Scientist: The target is bacterial ribosomal protein uL22: MEVRAKLRFVRMGPRKARLVADLIRGKGSEEAVNILRFTQKAAAKIISKLLKSAIANATQKKSIDIDRLYVKQITVDQGPMMKRFMPRALGRATTIRKKTSHIQIVLDEK

The starting minibinder is: GKKEEMLSRVREGLKKLKEENPDYNLDIPVEWFDGGVQLYEPADIPEEIDEKISKIVEDIIDEVQ

In silico complex, binder last:
Amino acid sequence: MEVRAKLRFVRMGPRKARLVADLIRGKGSEEAVNILRFTQKAAAKIISKLLKSAIANATQKKSIDIDRLYVKQITVDQGPMMKRFMPRALGRATTIRKKTSHIQIVLDEK
Amino acid sequence: GKKEEMLSRVREGLKKLKEENPDYNLDIPVEWFDGGVQLYEPADIPEEIDEKISKIVEDIIDEVQ
């Protein structure tokens, strides 16, 4: 039985998020939490919160044993790019583009 | 400020969307991260609703900047 959690519009580029997501793909849920706890990246904090939300949904909604849960899938999709203007010299402005990501975790029973 | 206005507007827009679509669980927590909002969506949202969420959030981001 699969349990899914999704986080949208994260102000983080997909490449940075995928580096951390790759660390937990296929791991047991408790191992994944520990990996993220000791990963010193901003993405680890975001993904850890999402993972914990998915675990809570699985244990509460379906009464699934936490020891049987593992990260079946974690995907990072590119979200919309957010534009920001930075004023420069008179009559000129620089456009700064901020990438966003959509992250989805799928937990399943072993 | 910008943070409070953006959070308030996104939450208000999502509340209206929830009221317009009572058949779905559209309780979507919104948080602030690194100068922007992020949304914790239920996994079973139809694509049509998901596109409406995107429009709401993107329009507000454009307006509040």
């Amino acid at each position: 039985m699969e349990v899914r959690a999704k986080l949208r519009f994260v102000r983080m580029g997909p490449r940075k998020a995928r580096l951390v997501a790759d660390l937990i793909r296929g791991k047991g849920s408790e191992e994944a939490v520990n990996i993220l706890r000791f990963t010193q990246k901003a993405a680890a904090k975001i993904i850890s919160k999402l993972l914990k939300s998915a675990i809570a949904n699985a244990t509460q909604k379906k009464s699934i044993d936490i020891d049987r849960l593992y990260v079946k899938q974690i995907t990072v999709d590119q979200g919309p790019m957010m534009k920001r203007f930075m004023p420069r010299a008179l009559g000129r402005a620089t456009t700064i583009r901020k990438k966003t990501s959509h992250i989805q975790i799928v937990l399943d029973e072993k | 400020g910008k943070k409070e206005e953006m959070l308030s507007r996104v939450r208000e827009g999502l509340k209206k969307l929830k009221e317009e679509n009572p058949d779905y669980n559209l309780d979507i927590p919104v948080e602030w991260f690194d100068g922007g909002v992020q949304l914790y969506e239920p996994a079973d949202i139809p694509e049509e609703i998901d596109e409406k969420i995107s429009k709401i959030v993107e329009d507000i981001i454009d307006e509040v900047q």

How does it sit?

Colleague: Binder L39 and E41 pair backbones with target R8 and K6, joining strand to strand. Binder F33 and Y40 cover hydrophobic target residues, while the binder's second helix faces target R8, F9, P80 and M82. All structures and binding changes here are computed, with no measurement to confirm them.

Scientist: What about Q to I at position 38 and A to S at 43? Binder Q38 touches target L7, and A43 touches target R4.

Colleague: Predicted affinity increases, so this becomes the parent sequence. I38 reaches target V10 and I46 as well as L7, and S43 stays against R4. Isoleucine plausibly suits that nonpolar patch, though the edits share the credit.

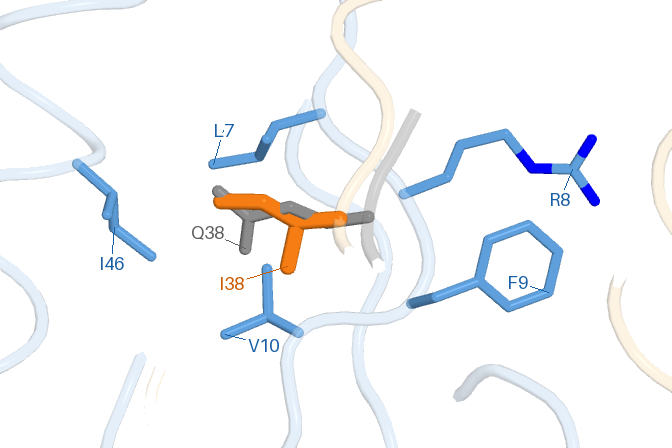
Q to I at 38 near target L7, V10 and I46, with the old side chain gray, the new orange and target residues blue. The close-ups each come from a single predicted structure, whose polar contacts are dashed; the description keeps to bonds found in a majority of the models.

Scientist: And D to F at 34, with E to D at 58? D34 hydrogen-bonds to target R11 through backbone, and E58 meets target P80.

Colleague: Predicted affinity decreases sharply, and no reliable binding arrangement emerges. Aspartate may be too short at 58, or phenylalanine may disturb the loop.

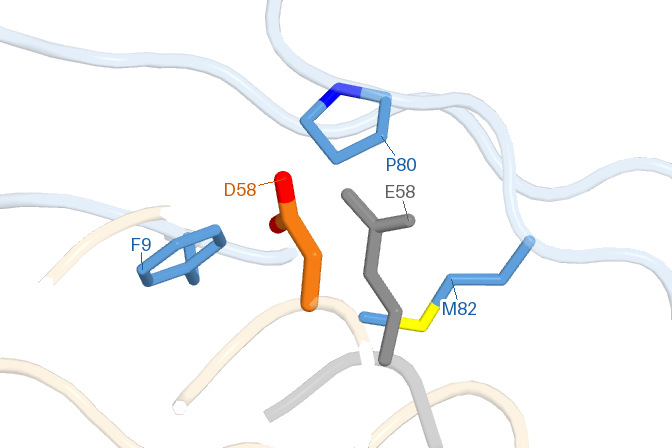
E to D at 58 with target F9, P80 and M82.

Scientist: Take G to Y at 35 and D to W at 50. G35 has a backbone hydrogen bond to target R11; D50 salt-bridges target K6 and R8.

Colleague: There is a large decrease in predicted affinity, with placement uncertain. Tryptophan cannot supply those salt bridges, and tyrosine may strain a glycine loop.

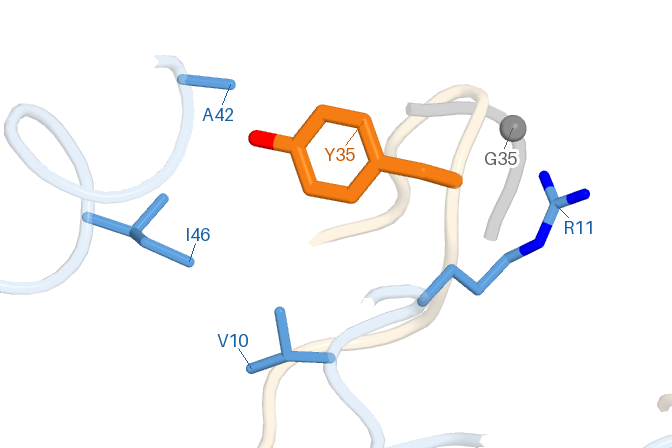
G to Y at 35, overlaid on the parent pose, near target V10 and R11.

Scientist: How about F to M at 33 and D to N at 34? F33 rests on target V10, A42 and I46, while D34 bonds to target R11.

Colleague: Predicted affinity decreases steeply. N34 still bonds to R11, but M33 trades V10 and A42 for target K49, and binder I38 and Y40 lose contacts. Perhaps a broad ring steadies this whole patch.

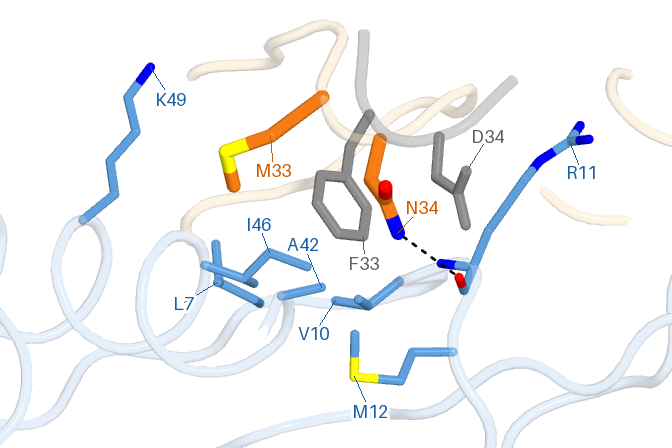
F to M at 33 and D to N at 34 near target V10, R11, A42 and I46.

Scientist: Consider S to A at 43, D to Y at 50 and S to W at 54. S43 touches target R4, D50 pairs with target K6 and R8, and S54 hydrogen-bonds to R8.

Colleague: The decrease in predicted affinity is large, and the complex is poorly defined. Bulky rings probably crowd R8 while removing its polar partners.

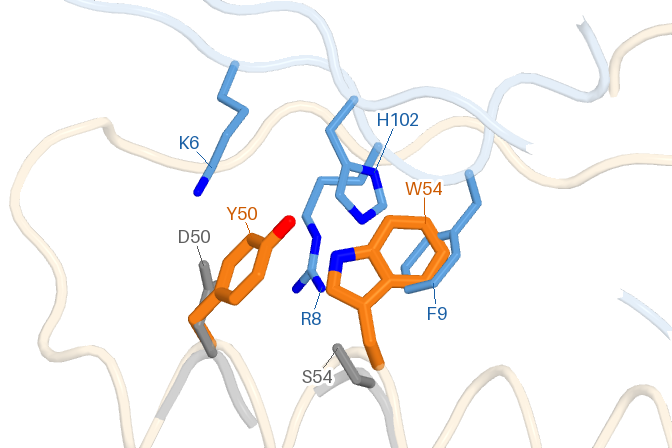
D to Y at 50 and S to W at 54, overlaid on the parent pose, near target K6 and R8.

Scientist: What of Y to M at 40 and D to I at 50? Y40 lies against target L7, K49 and L50; D50 holds target K6 and R8.

Colleague: Predicted affinity decreases. M40 touches target L7 and S53, and I50 keeps only the backbone bond to R8. Lost ring packing and lost salt bridges could both matter.

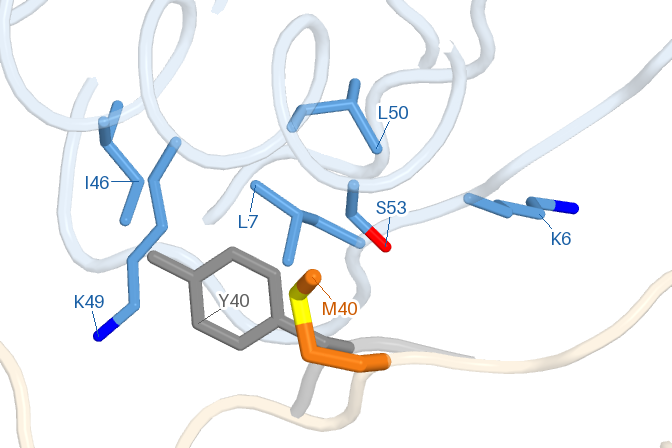
Y to M at 40 with target L7, K49, L50 and S53.

Scientist: And I to M at 61 alone? I61 contacts target M82.

Colleague: Predicted affinity increases, and the edit is kept. M61 still meets M82, where a longer, flexible chain may fit better, though the contacts don't clearly explain the gain.

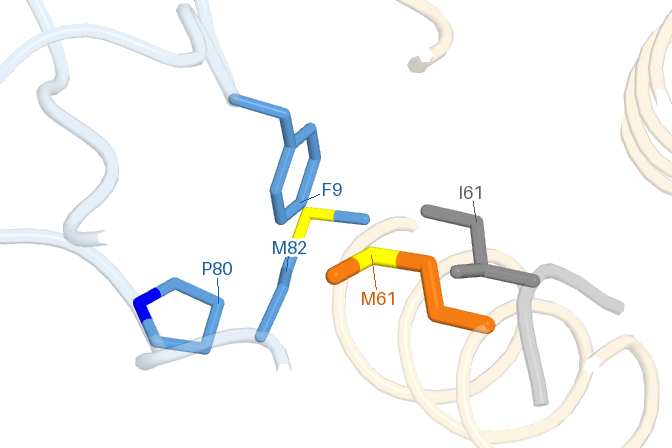
I to M at 61 with target F9, P80 and M82.

Scientist: Suppose Y to M at 40 comes with S to A at 54. Y40 covers target L7, K49 and L50, and S54 bonds to target R8.

Colleague: That greatly decreases predicted affinity. M40 loses L50, and A54 only grazes target R8 and F9. The tyrosine ring, the serine hydroxyl or both are probably missed.

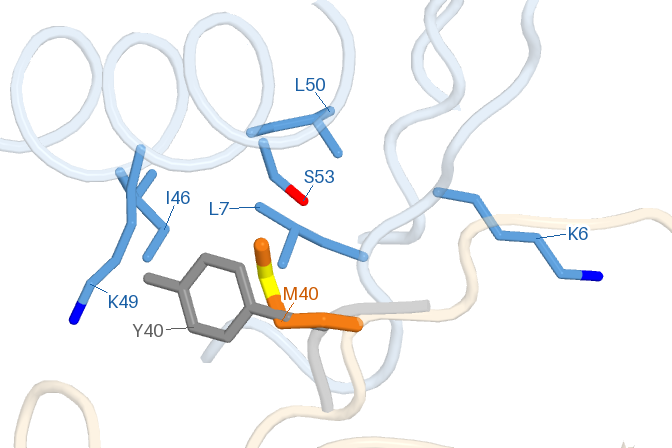
Y to M at 40 beside target L7, K49 and L50.

Scientist: Now V to E at 37, Y to L at 40 and E to R at 41? V37 skims target R8 and F9, and Y40 covers target L7, K49 and L50. E41 pairs backbones with target K6 and salt-bridges R8.

Colleague: Predicted affinity decreases heavily, without a dependable docking position. Among other possible causes, arginine at 41 would face positive charges.

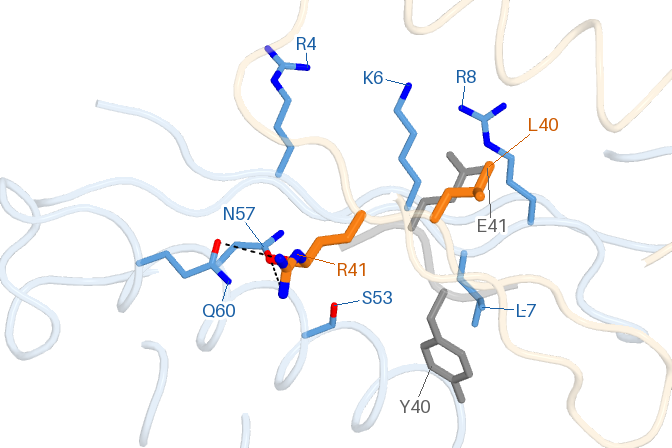
E to R at 41 and Y to L at 40 near target K6, L7 and R8.

Scientist: What about L to N at 39 and E to D at 41? They pair with target R8 and K6, and L39 also touches target F9.

Colleague: A large decrease in predicted affinity follows, and the binding mode is unresolved. Both replacements tend to form strands poorly, which may undermine the pairing.

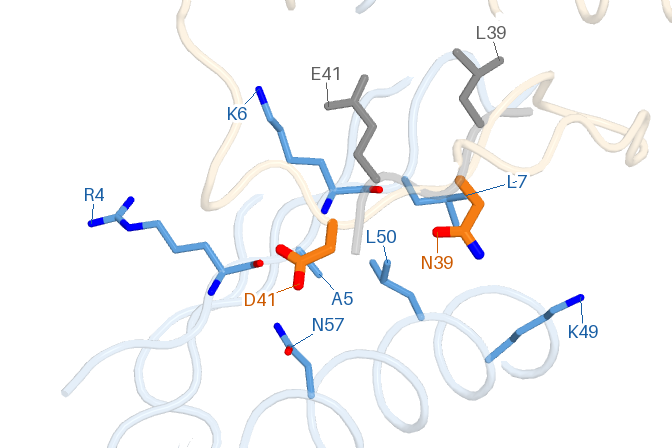
L to N at 39 and E to D at 41, overlaid on the parent pose, near target K6 and L7.

Scientist: And D to E at 27 with D to K at 34? D27 has no consistent target partner, while D34 bonds to target R11.

Colleague: Predicted affinity increases, and both edits carry forward. E27 stays clear of the target, and K34 approaches the similarly charged target K16. Those contacts don't account for the improvement.

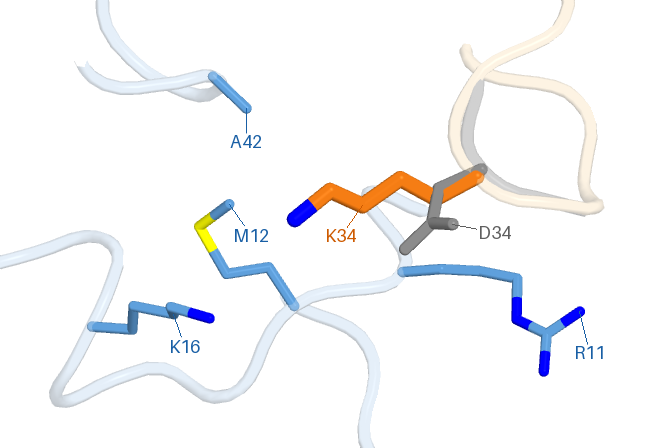
D to K at 34 near target R11 and K16.

Scientist: Take F to V at 33 and D to W at 44. F33 contacts target V10, M12, A42 and I46; D44 touches target R4.

Colleague: Predicted affinity decreases markedly, with no trustworthy placement. Valine is probably too small for that patch, though tryptophan could contribute.

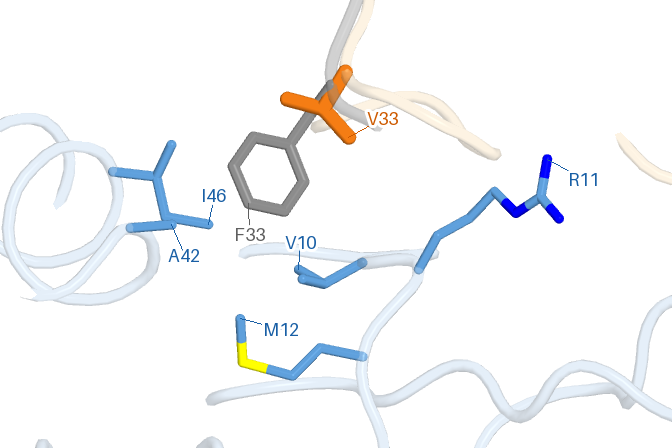
F to V at 33, overlaid on the parent pose, with target V10, M12, A42 and I46.

Scientist: How about K to R at 34, I to L at 38 and Q to D at 65? K34 is near target K16, I38 touches target L7, V10 and I46, and Q65 has no lasting contact.

Colleague: This design increases predicted affinity and becomes the parent sequence. R34 restores the backbone bond to target R11, L38 keeps the same partners, and D65 brushes target K83, R84 and F85. Binder D44 also pairs backbones with target R4, so extended strand pairing may help.

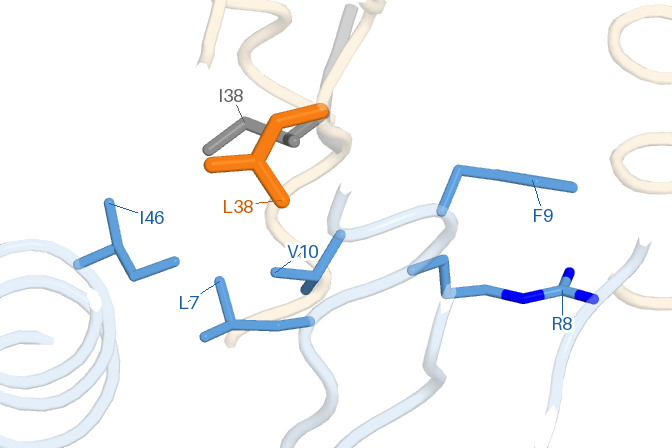
I to L at 38 with target L7, V10 and I46.

Scientist: Consider Y to N at 40, E to I at 41 and E to K at 58. Y40 touches target L7, I46, K49 and L50; E41 holds target K6 and R8; E58 meets target F9 and P80.

Colleague: Predicted affinity decreases substantially, and the binder shifts. N40 bonds to target S53, I41 merely touches K6, and K58 retains only F9. Losing hydrophobic cover, strand pairing and a salt bridge together is likely costly.

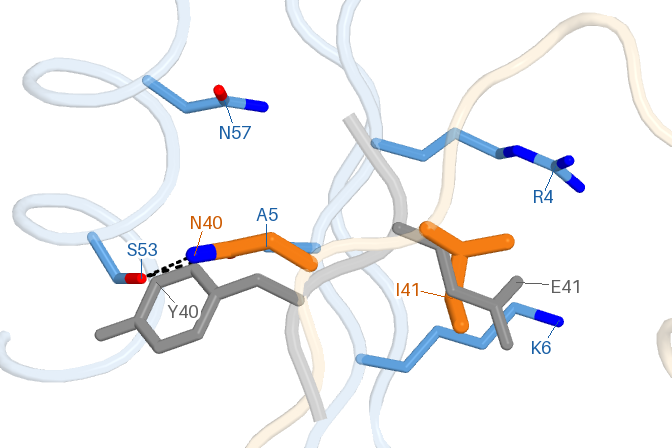
Y to N at 40 and E to I at 41 near target K6 and S53, with the parent overlaid on this design's pose.

Scientist: And E to A at 58 alone? E58 lies against target F9 and P80.

Colleague: Predicted affinity decreases greatly, leaving the binder's position uncertain. This isolates glutamate's importance. Since designs with aspartate or lysine there also suffer, both reach and charge may count.

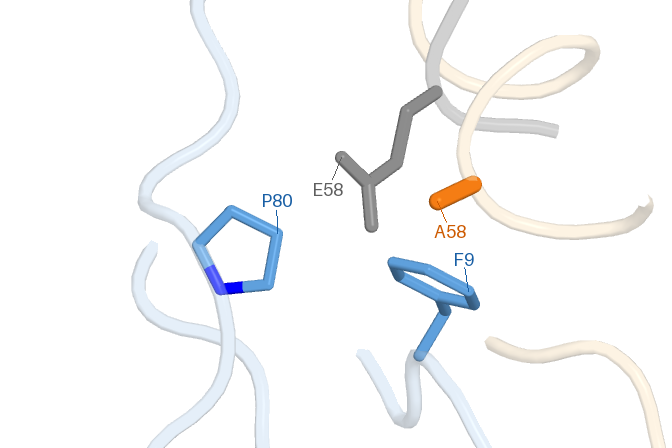
E to A at 58 with target F9 and P80.

Scientist: What of G to D at 36, E to I at 41 and D to E at 50? G36 grazes target R11 and M82, while E41 and D50 engage target K6 and R8.

Colleague: The result is a large decrease in predicted affinity, and the binder docks differently. D36 salt-bridges target R84, I41 pairs with target M81, and E50 finds target R97. These apparently cannot replace the original anchoring.

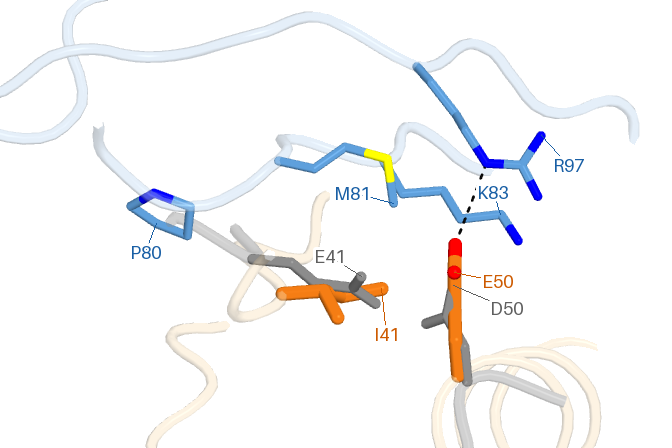
E to I at 41 and D to E at 50 near target M81, K83 and R97, with the parent overlaid on this design's pose.

Scientist: And F to W at 33 with D to F at 44? F33 touches target V10, R11, M12, A42 and I46; D44 lies along target R4, pairing backbones.

Colleague: Predicted affinity increases, and both edits stay. Each keeps its partners, and binder D65 gains a salt bridge to target R11 as R34 loses its bond there. Larger aromatic surfaces may pack more fully, but neither edit is isolated.

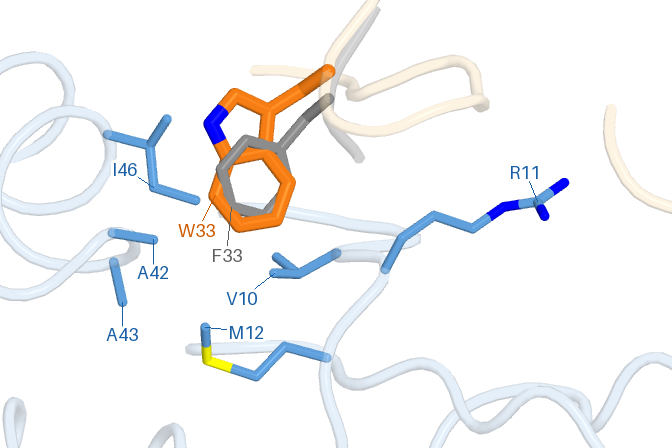
F to W at 33 with target V10, R11, M12, A42 and I46.

Scientist: Which design is best overall?

Colleague: That one, with a confidently modelled interface and predicted affinity far above the start: GKKEEMLSRVREGLKKLKEENPDYNLEIPVEWWRGGVLLYEPSFIPEEIDEKISKIVEDIMDEVD

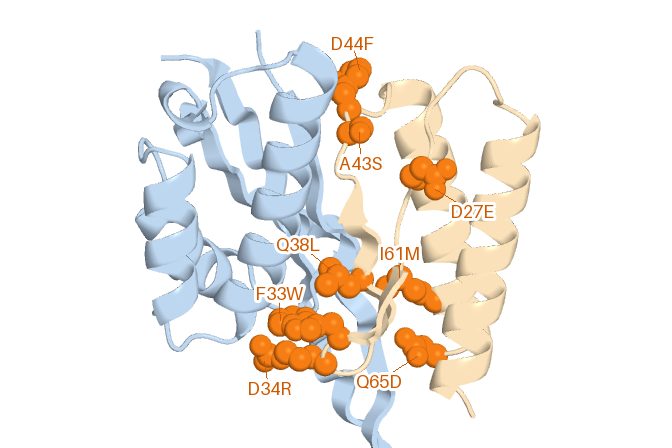
The final complex, with the target pale blue, the binder pale orange and side chains differing from the start as orange spheres.

Scientist: So what does this target want?

Colleague: The predictions favor backbone pairing from binder L39, E41 and F44 to target R8, K6 and R4. Beside that, they favor a large aromatic at binder 33, leucine or isoleucine at 38 and tyrosine at 40, covering target L7, V10, I46 and L50.

Binder E41 and D50 supply negative charge for target K6 and R8, supported by the hydroxyl of binder S54, while binder D65 meets target R11 and R84. Glutamate at binder 58 and methionine at 61 suit target F9, P80 and M82. These two preferences rest on single edits; the others come from combinations.

The predictions argue against shrinking binder 33, 40 or 58, removing the acids at 41 and 50, putting bulky rings at 50 and 54, or placing poor strand formers at 39 and 41.